# Design review: a minibinder for a Mucilaginibacter DUF1579 protein

The surface this binder covers is built mostly of β-strands, with aromatic and aliphatic side chains set among charged and polar ones. It belongs to a DUF1579 domain-containing protein from Mucilaginibacter, and the sequence here may represent just one domain.

Target sequence: MIIKKKPKPNPELKKLDKLVGIWNVSGEVCGQVSYSWMEGGFFLVQYVDLEGAKGLEFIGYDEEKGVLRSHYFDDDGKVLEYTYKINETDHIVSIDMPGIKGDFNGKYSNNGNTISGNWHWKQNGEELGYKAIFTKVHLS

Starting binder, 75 residues: MTKSEKLFIRFSKSLVKIANEEVGADAVEPVFFRENGKLSVRFEDAKGSDASDEVFEKAKSLAEEFLEFALLFIH

Computed backbone of the complex, before any changes:
């Protein structure tokens, strides 16, 4: 008889712990995003409430590809896939869909309470993008 | 005007430039308007353009496609 092991979240998911909380978004877009762990610890849920965009994002670990991967469900009925690369200084988000290439290159500052960066992509050889700054909300 | 609306205008103008470059003519220009308080754009014949109807329709179609793609990054 084979004893089945209870699944546990991949250790790479712990890199997302610093995102937990509420962040004010500024720069060329504005609004709020928040992150919280779903029960079980397998998915970090991002709630997006930006001017002109609302959605839910589920960030998990793709065991087959060995990457942090997410699915974002927007208010226009679209589903987008991203990959995350998170370390002490970098917050990098890439769109991971066929025929679509773009990334957000962010840097942590202020003891991890600020993420400053920009989205960047190309269309017909032209560079497009915008700046966004995430500032963590502190409870008083 | 909101920050998202300013970005929308900037993208629309950039994408029209790209569309016109692709067809090799100053065929289209963006026209911004409000519809029920929401900022929108349509792509019309550029002022003083002598582009053919075929070139105009191609440029318009490209600009529309490019804008839809760019909006995937605003969330």

The binder meets the target through two helices and its chain ends. All structures and binding effects in this review are computed, and none has been measured. Each mutant carries one change to the binder and is compared with the template, the best design up to that point.

## 1. Phe69 to Tyr

The predicted verdict on Phe69 to Tyr is improved binding. In helix 2, Phe69 rests against the target's Ile100. Tyrosine keeps that contact, reaches the target's Trp121 and Gln123, and hydrogen-bonds to its Lys101 backbone. The added hydroxyl probably anchors the ring without sacrificing packing. This mutant becomes the template.

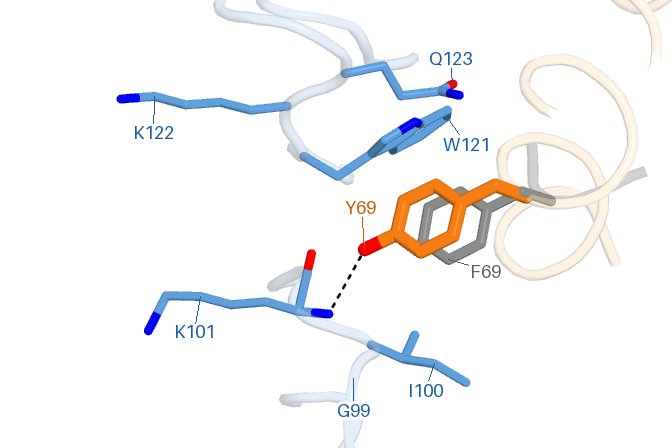
Phe69 to Tyr near the target's Ile100, Lys101, Trp121 and Gln123, with the old side chain gray, the new one orange and target residues blue. The close-ups each come from a single predicted structure, whose polar contacts are dashed; a bond that most other predictions lack is treated as absent in the text.

## 2. Leu72 to Val

Leu72 to Val is expected to impair binding severely. Leu72, in helix 2, lies against the target's Lys78 and Ile100, while the mutant cannot be placed reliably. Valine is shorter and less suited to a helix, and either could matter. Leu72 stays.

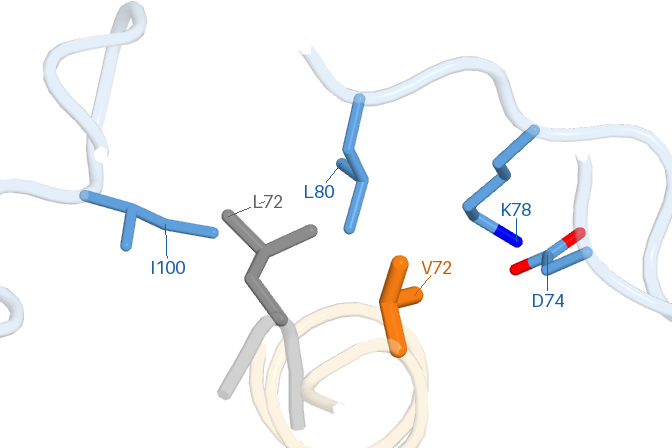
Leu72 to Val beside the target's Lys78, Leu80 and Ile100.

## 3. Arg10 to Glu

The binder with Arg10 to Glu is predicted to fall far short of the template. Arg10, in helix 1, forms a salt bridge with the target's Glu28. The mutant's position is uncertain, but an acid here would plausibly turn attraction into repulsion. Arg10 is kept.

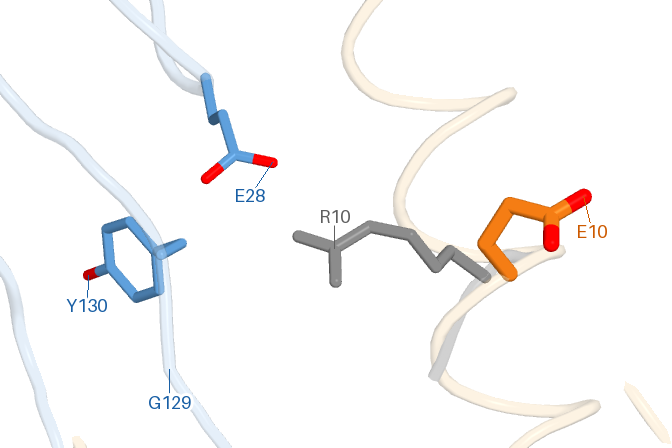
Arg10 to Glu, laid onto the template's pose, near the target's Glu28, Gly129 and Tyr130.

## 4. His75 to Val

Compared with the template, His75 to Val produces much looser modelled binding. The binder's C-terminal histidine leans on the target's Tyr72 and Tyr82. No dependable complex emerges with valine, which may be too short to engage those rings and has no polar group to offer. The change is dropped.

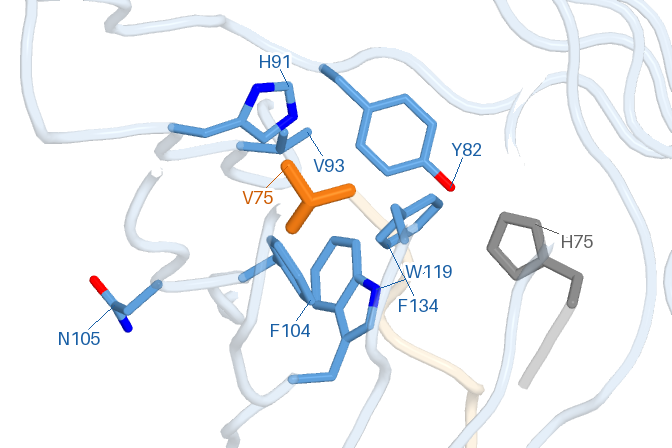
His75 to Val, overlaid on the template's pose, with target residues including Tyr82, Phe104 and Trp119.

## 5. Ala70 to Pro

Ala70 to Pro leaves the binder's predicted hold looser than the template's. Ala70 sits against the target's Trp121, and the mutant's contacts are unresolved. Proline lacks the backbone amide hydrogen used in helical bonding, so it may distort helix 2. Alanine remains.

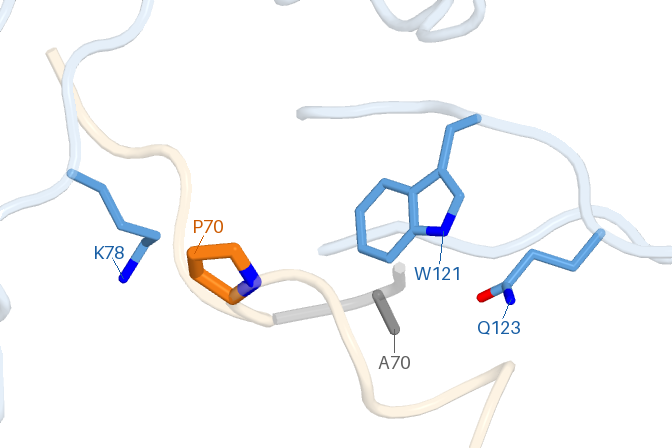
Ala70 to Pro, placed on the template's pose, near the target's Lys78, Trp121 and Gln123.

## 6. Glu22 to Met

For Glu22 to Met, the computed verdict is reduced binding. Glu22, in helix 1, only grazes the target's Asn124 in this template, though the two hydrogen-bond in the starting design. Methionine is a poor partner for that amide, but so faint a contact hardly explains the result, and the mutant has no trustworthy placement. Glu22 stays.

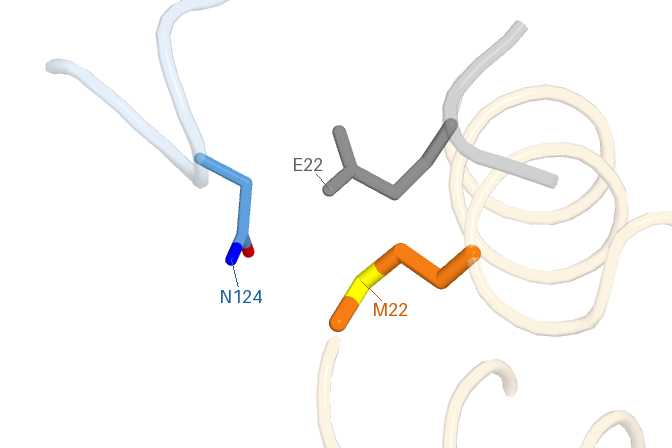
Glu22 to Met beside the target's Asn124.

## 7. Phe73 to Leu

Phe73 to Leu brings a large predicted impairment. From helix 2, Phe73 nestles among the target's Ile95, Lys101, Gly102, Trp119 and Trp121, while its backbone hydrogen-bonds to the target's Tyr130. How the mutant sits is unclear. Leucine is also hydrophobic, which suggests that the size and flat face of the ring matter. Phe73 is retained.

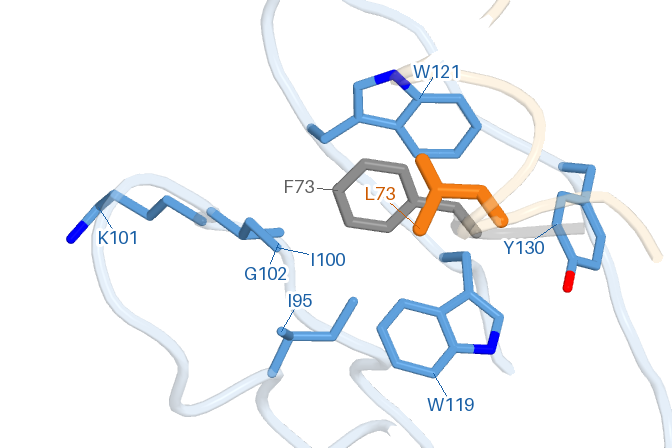
Phe73 to Leu, laid onto the template's pose, among the target's Ile95, Gly102, Trp119 and Trp121.

## 8. Ala70 to Glu

The binder with Ala70 to Glu is expected to underperform the template by a wide margin. It finds no convincing bound arrangement. Where alanine's methyl group meets the target's Trp121, glutamate probably brings too much bulk and a charge that is costly to bury. The template is unchanged.

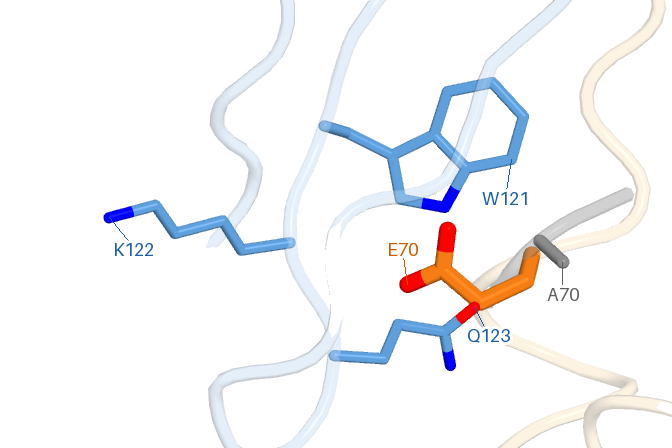
Ala70 to Glu, overlaid on the template's pose, near the target's Trp121, Lys122 and Gln123.

## 9. Ile74 to Ala

Ile74 to Ala produces looser predicted binding than the template. Ile74, in the binder's C-terminal tail, touches the target's Tyr130. Alanine would likely cover less of that ring, although the mutant's geometry is too uncertain to confirm this. Ile74 stays.

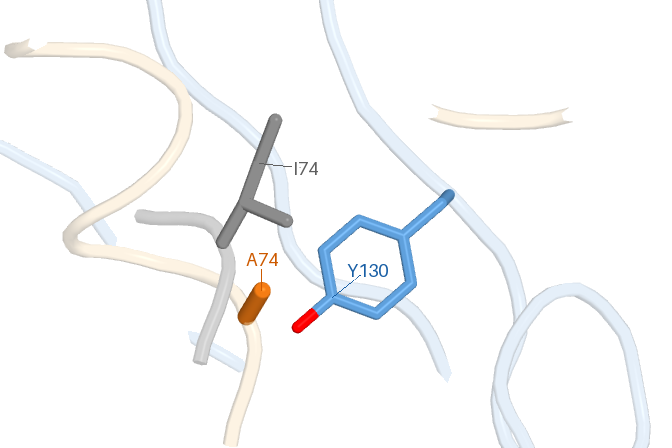
Ile74 to Ala beside the target's Tyr130.

## 10. His75 to Arg

His75 to Arg leaves the modelled hold on the target far tighter. Arginine preserves histidine's packing with the target's Tyr72 and Tyr82. It adds a salt bridge to the target's Glu57, hydrogen bonds to its Gln46 and Tyr84, and contact with its Trp119. The arginine backbone also bonds to the target's Tyr130, and elsewhere binder Leu15 meets target Leu128.

A long side chain with a positive tip seems well matched to this site, since it can lie along aromatic rings and still reach an acid. This mutant, which also carries Tyr69, becomes the template.

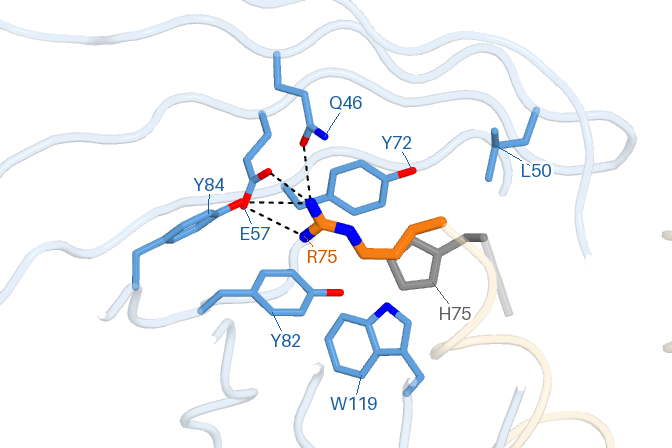
His75 to Arg among the target's Gln46, Glu57, Tyr72, Tyr82, Tyr84 and Trp119.

## 11. Phe11 to Leu

The verdict on Phe11 to Leu is improved predicted binding. Both side chains reach from helix 1 to the target's Trp121. Elsewhere, binder Ile74 gains contact with target Tyr130, binder Leu15 loses target Leu128, and binder Glu5 comes near the like charge of target Glu51. Leucine may fit more easily, but these mixed shifts do not clearly explain the gain. Leu11 joins the template.

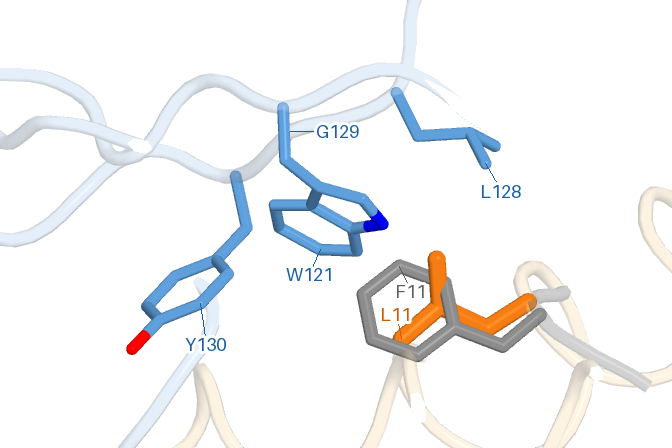
Phe11 to Leu near the target's Trp121, Leu128 and Tyr130.

## 12. Asp45 to Lys

Asp45 to Lys is a probable wash in predicted binding. The position lies in the binder's second strand, where neither residue makes lasting contact with the target. That presumably explains why reversing the charge matters so little. The template keeps Asp45.

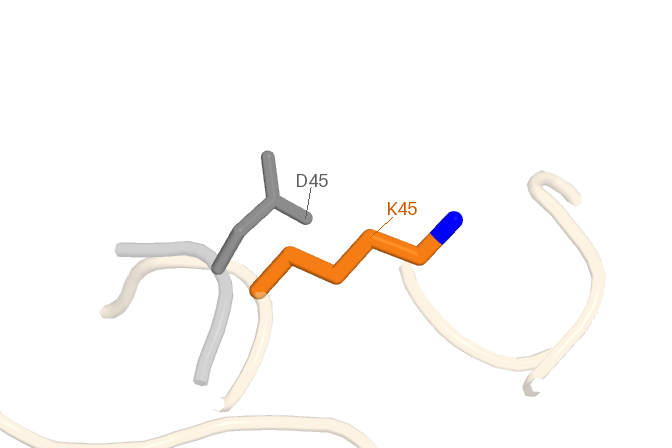
Asp45 to Lys, with no target residue close enough to be drawn.

## 13. Ser14 to Gln

The binder with Ser14 to Gln roughly matches the template in computed binding. In helix 1, serine just brushes the target's Leu128, whereas glutamine packs against it. Binder Ser4 gains a hydrogen bond to the target's Glu51 backbone. Binder Leu15 and Ile18 now touch the target's Gln123, which loses its contacts with binder Tyr69 and the Phe66 backbone. The gains and losses may cancel, and Ser14 stays.

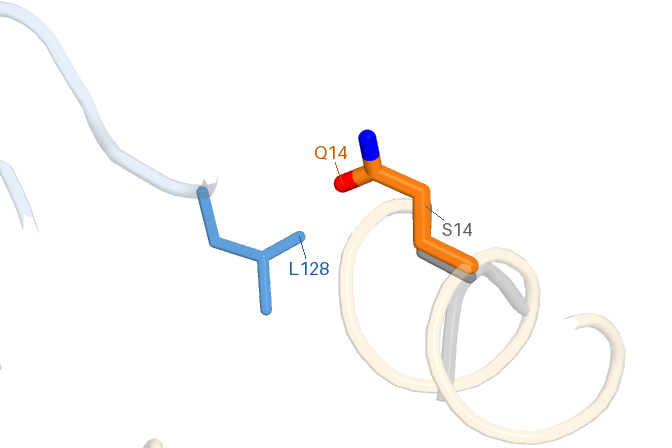
Ser14 to Gln beside the target's Leu128.

## 14. Lys3 to Tyr

Against the template, Lys3 to Tyr produces looser modelled binding. Both residues lie against the target's Glu28 at the start of helix 1, so the contacts alone give no explanation. Losing a positive charge near that acid is one possible cause. Lys3 is kept.

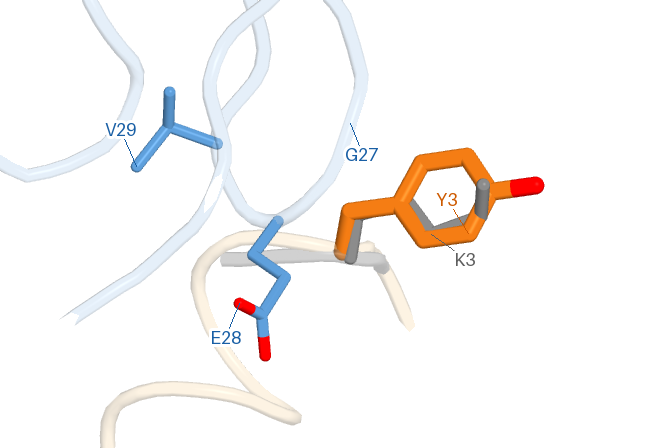
Lys3 to Tyr near the target's Gly27, Glu28 and Val29.

## 15. Arg75 to Ser

Arg75 to Ser loosens the binder's predicted hold. Arginine's salt bridge, hydrogen bonds and aromatic packing give way to glancing contact with the target's Ala53, Tyr72 and Asp74. At the other end of the binder, Ser4 bonds to the target's Glu51 backbone and Glu5 moves clear of that acid, apparently without making up the loss. Arg75 remains.

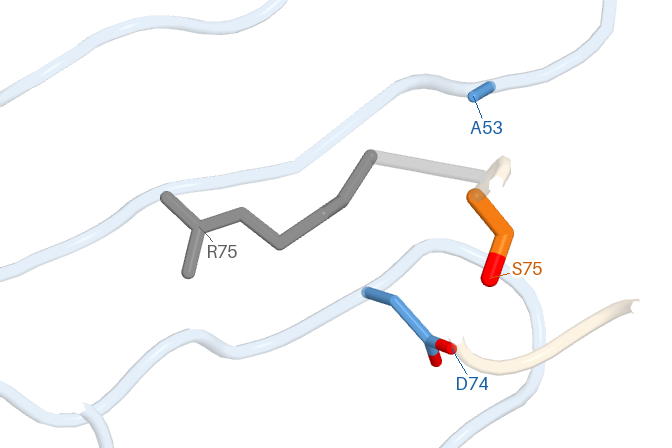
Arg75 to Ser, with the template laid onto the mutant's pose, near the target's Ala53 and Asp74.

## 16. Leu11 to Pro

The computed verdict on Leu11 to Pro is greatly reduced binding. Position 11 loses its contact with the target's Trp121, and the binder shifts. Its Thr2 and Ser4 release the target's Glu51, while its Ser14, Phe66 and Leu72 pick up the target's Glu126, Leu128 and Leu80, respectively. Proline probably disturbs helix 1 more than these new contacts can offset. Leu11 stays.

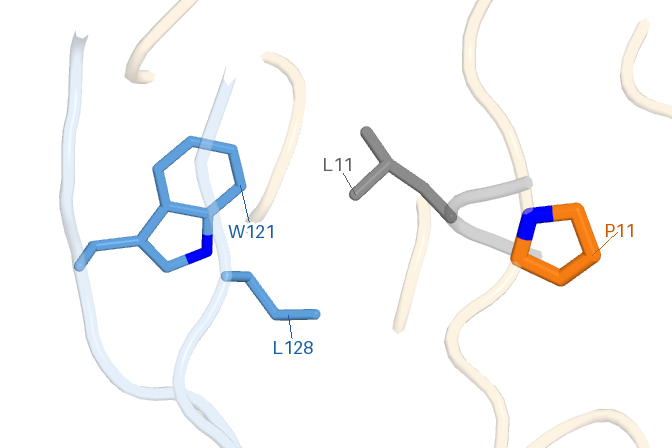
Leu11 to Pro near the target's Trp121 and Leu128.

## 17. Ile18 to Gly

Ile18 to Gly is predicted to impair binding. Ile18 rests on the target's Asn124 and Glu126. Glycine makes no sustained contact, and binder Glu22 also loses its hydrogen bond to target Asn124. Both the missing side chain and a more flexible helix 1 could contribute. Ile18 is retained.

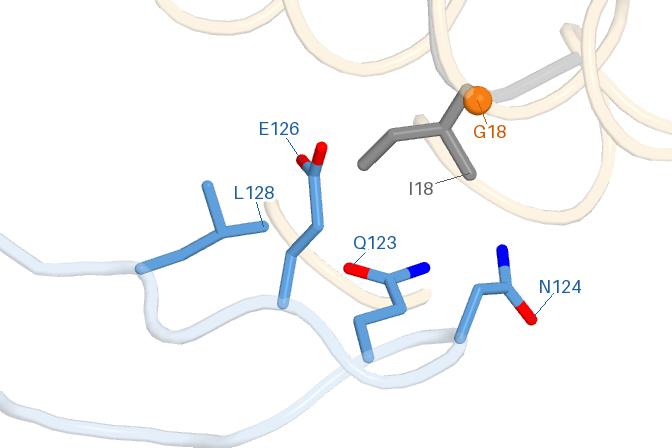
Ile18 to Gly near the target's Gln123, Asn124, Glu126 and Leu128.

## 18. Ala70 to Pro

The binder with Ala70 to Pro, now alongside Leu11 and Arg75, is expected to trail the template by far. Alanine still meets the target's Trp121, and the proline mutant again cannot be positioned with confidence. The improvements elsewhere do not appear to protect helix 2 from proline. Ala70 stays.

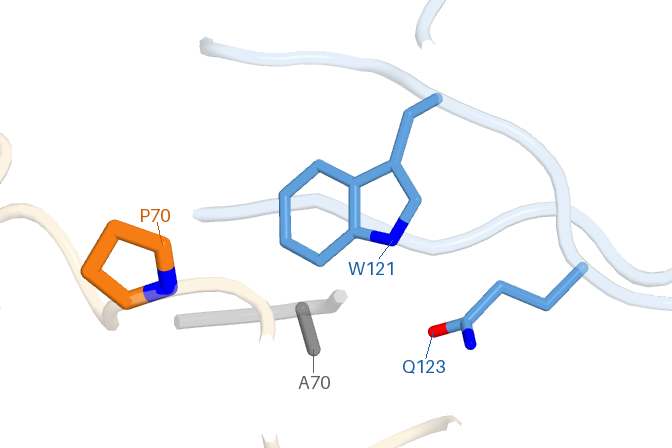
Ala70 to Pro, laid onto the template's pose, beside the target's Trp121 and Gln123.

## What this target wants

The best design is mutant 11, which combines Phe69 to Tyr, His75 to Arg and Phe11 to Leu. Its predicted binding is far better than the starting design's, and its interface is modelled with confidence.

Final binder: MTKSEKLFIRLSKSLVKIANEEVGADAVEPVFFRENGKLSVRFEDAKGSDASDEVFEKAKSLAEEFLEYALLFIR

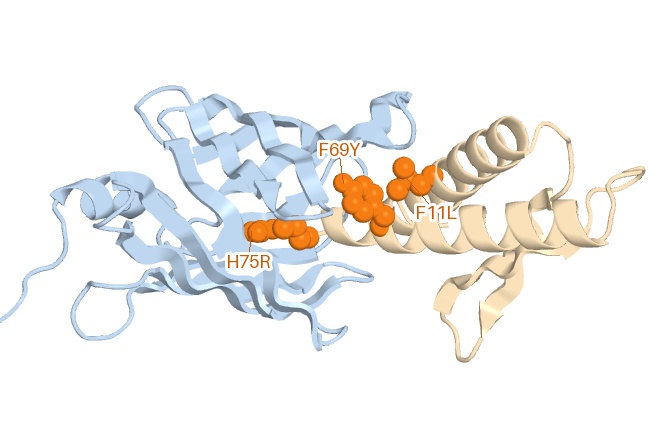
The whole final complex, with the target pale blue, the binder pale orange and the side chains that differ from the start as orange spheres.

The predictions favor close packing around the target's Ile100, Trp119, Trp121 and Tyr130. Helix 2 and the tail of the binder supply it through a hydrogen-bonding aromatic at Tyr69, a small side chain at Ala70, a broad ring at Phe73, and substantial aliphatic groups at Leu72 and Ile74. The largest predicted gain comes from binder Arg75, which reaches past the target's tyrosines to its Glu57.

Along the binder's helix 1, the predictions favor positive charges at Arg10 and, more tentatively, Lys3, both facing the target's Glu28. They also prefer leucine to phenylalanine at position 11, and support keeping the binder's bulky Ile18 and polar Glu22 near the target's Asn124.

They argue against proline at binder positions 11 and 70, glutamate at 10 and 70, and smaller side chains at 18 and 72 through 75. The changes tried at binder positions 14 and 45 make little predicted difference.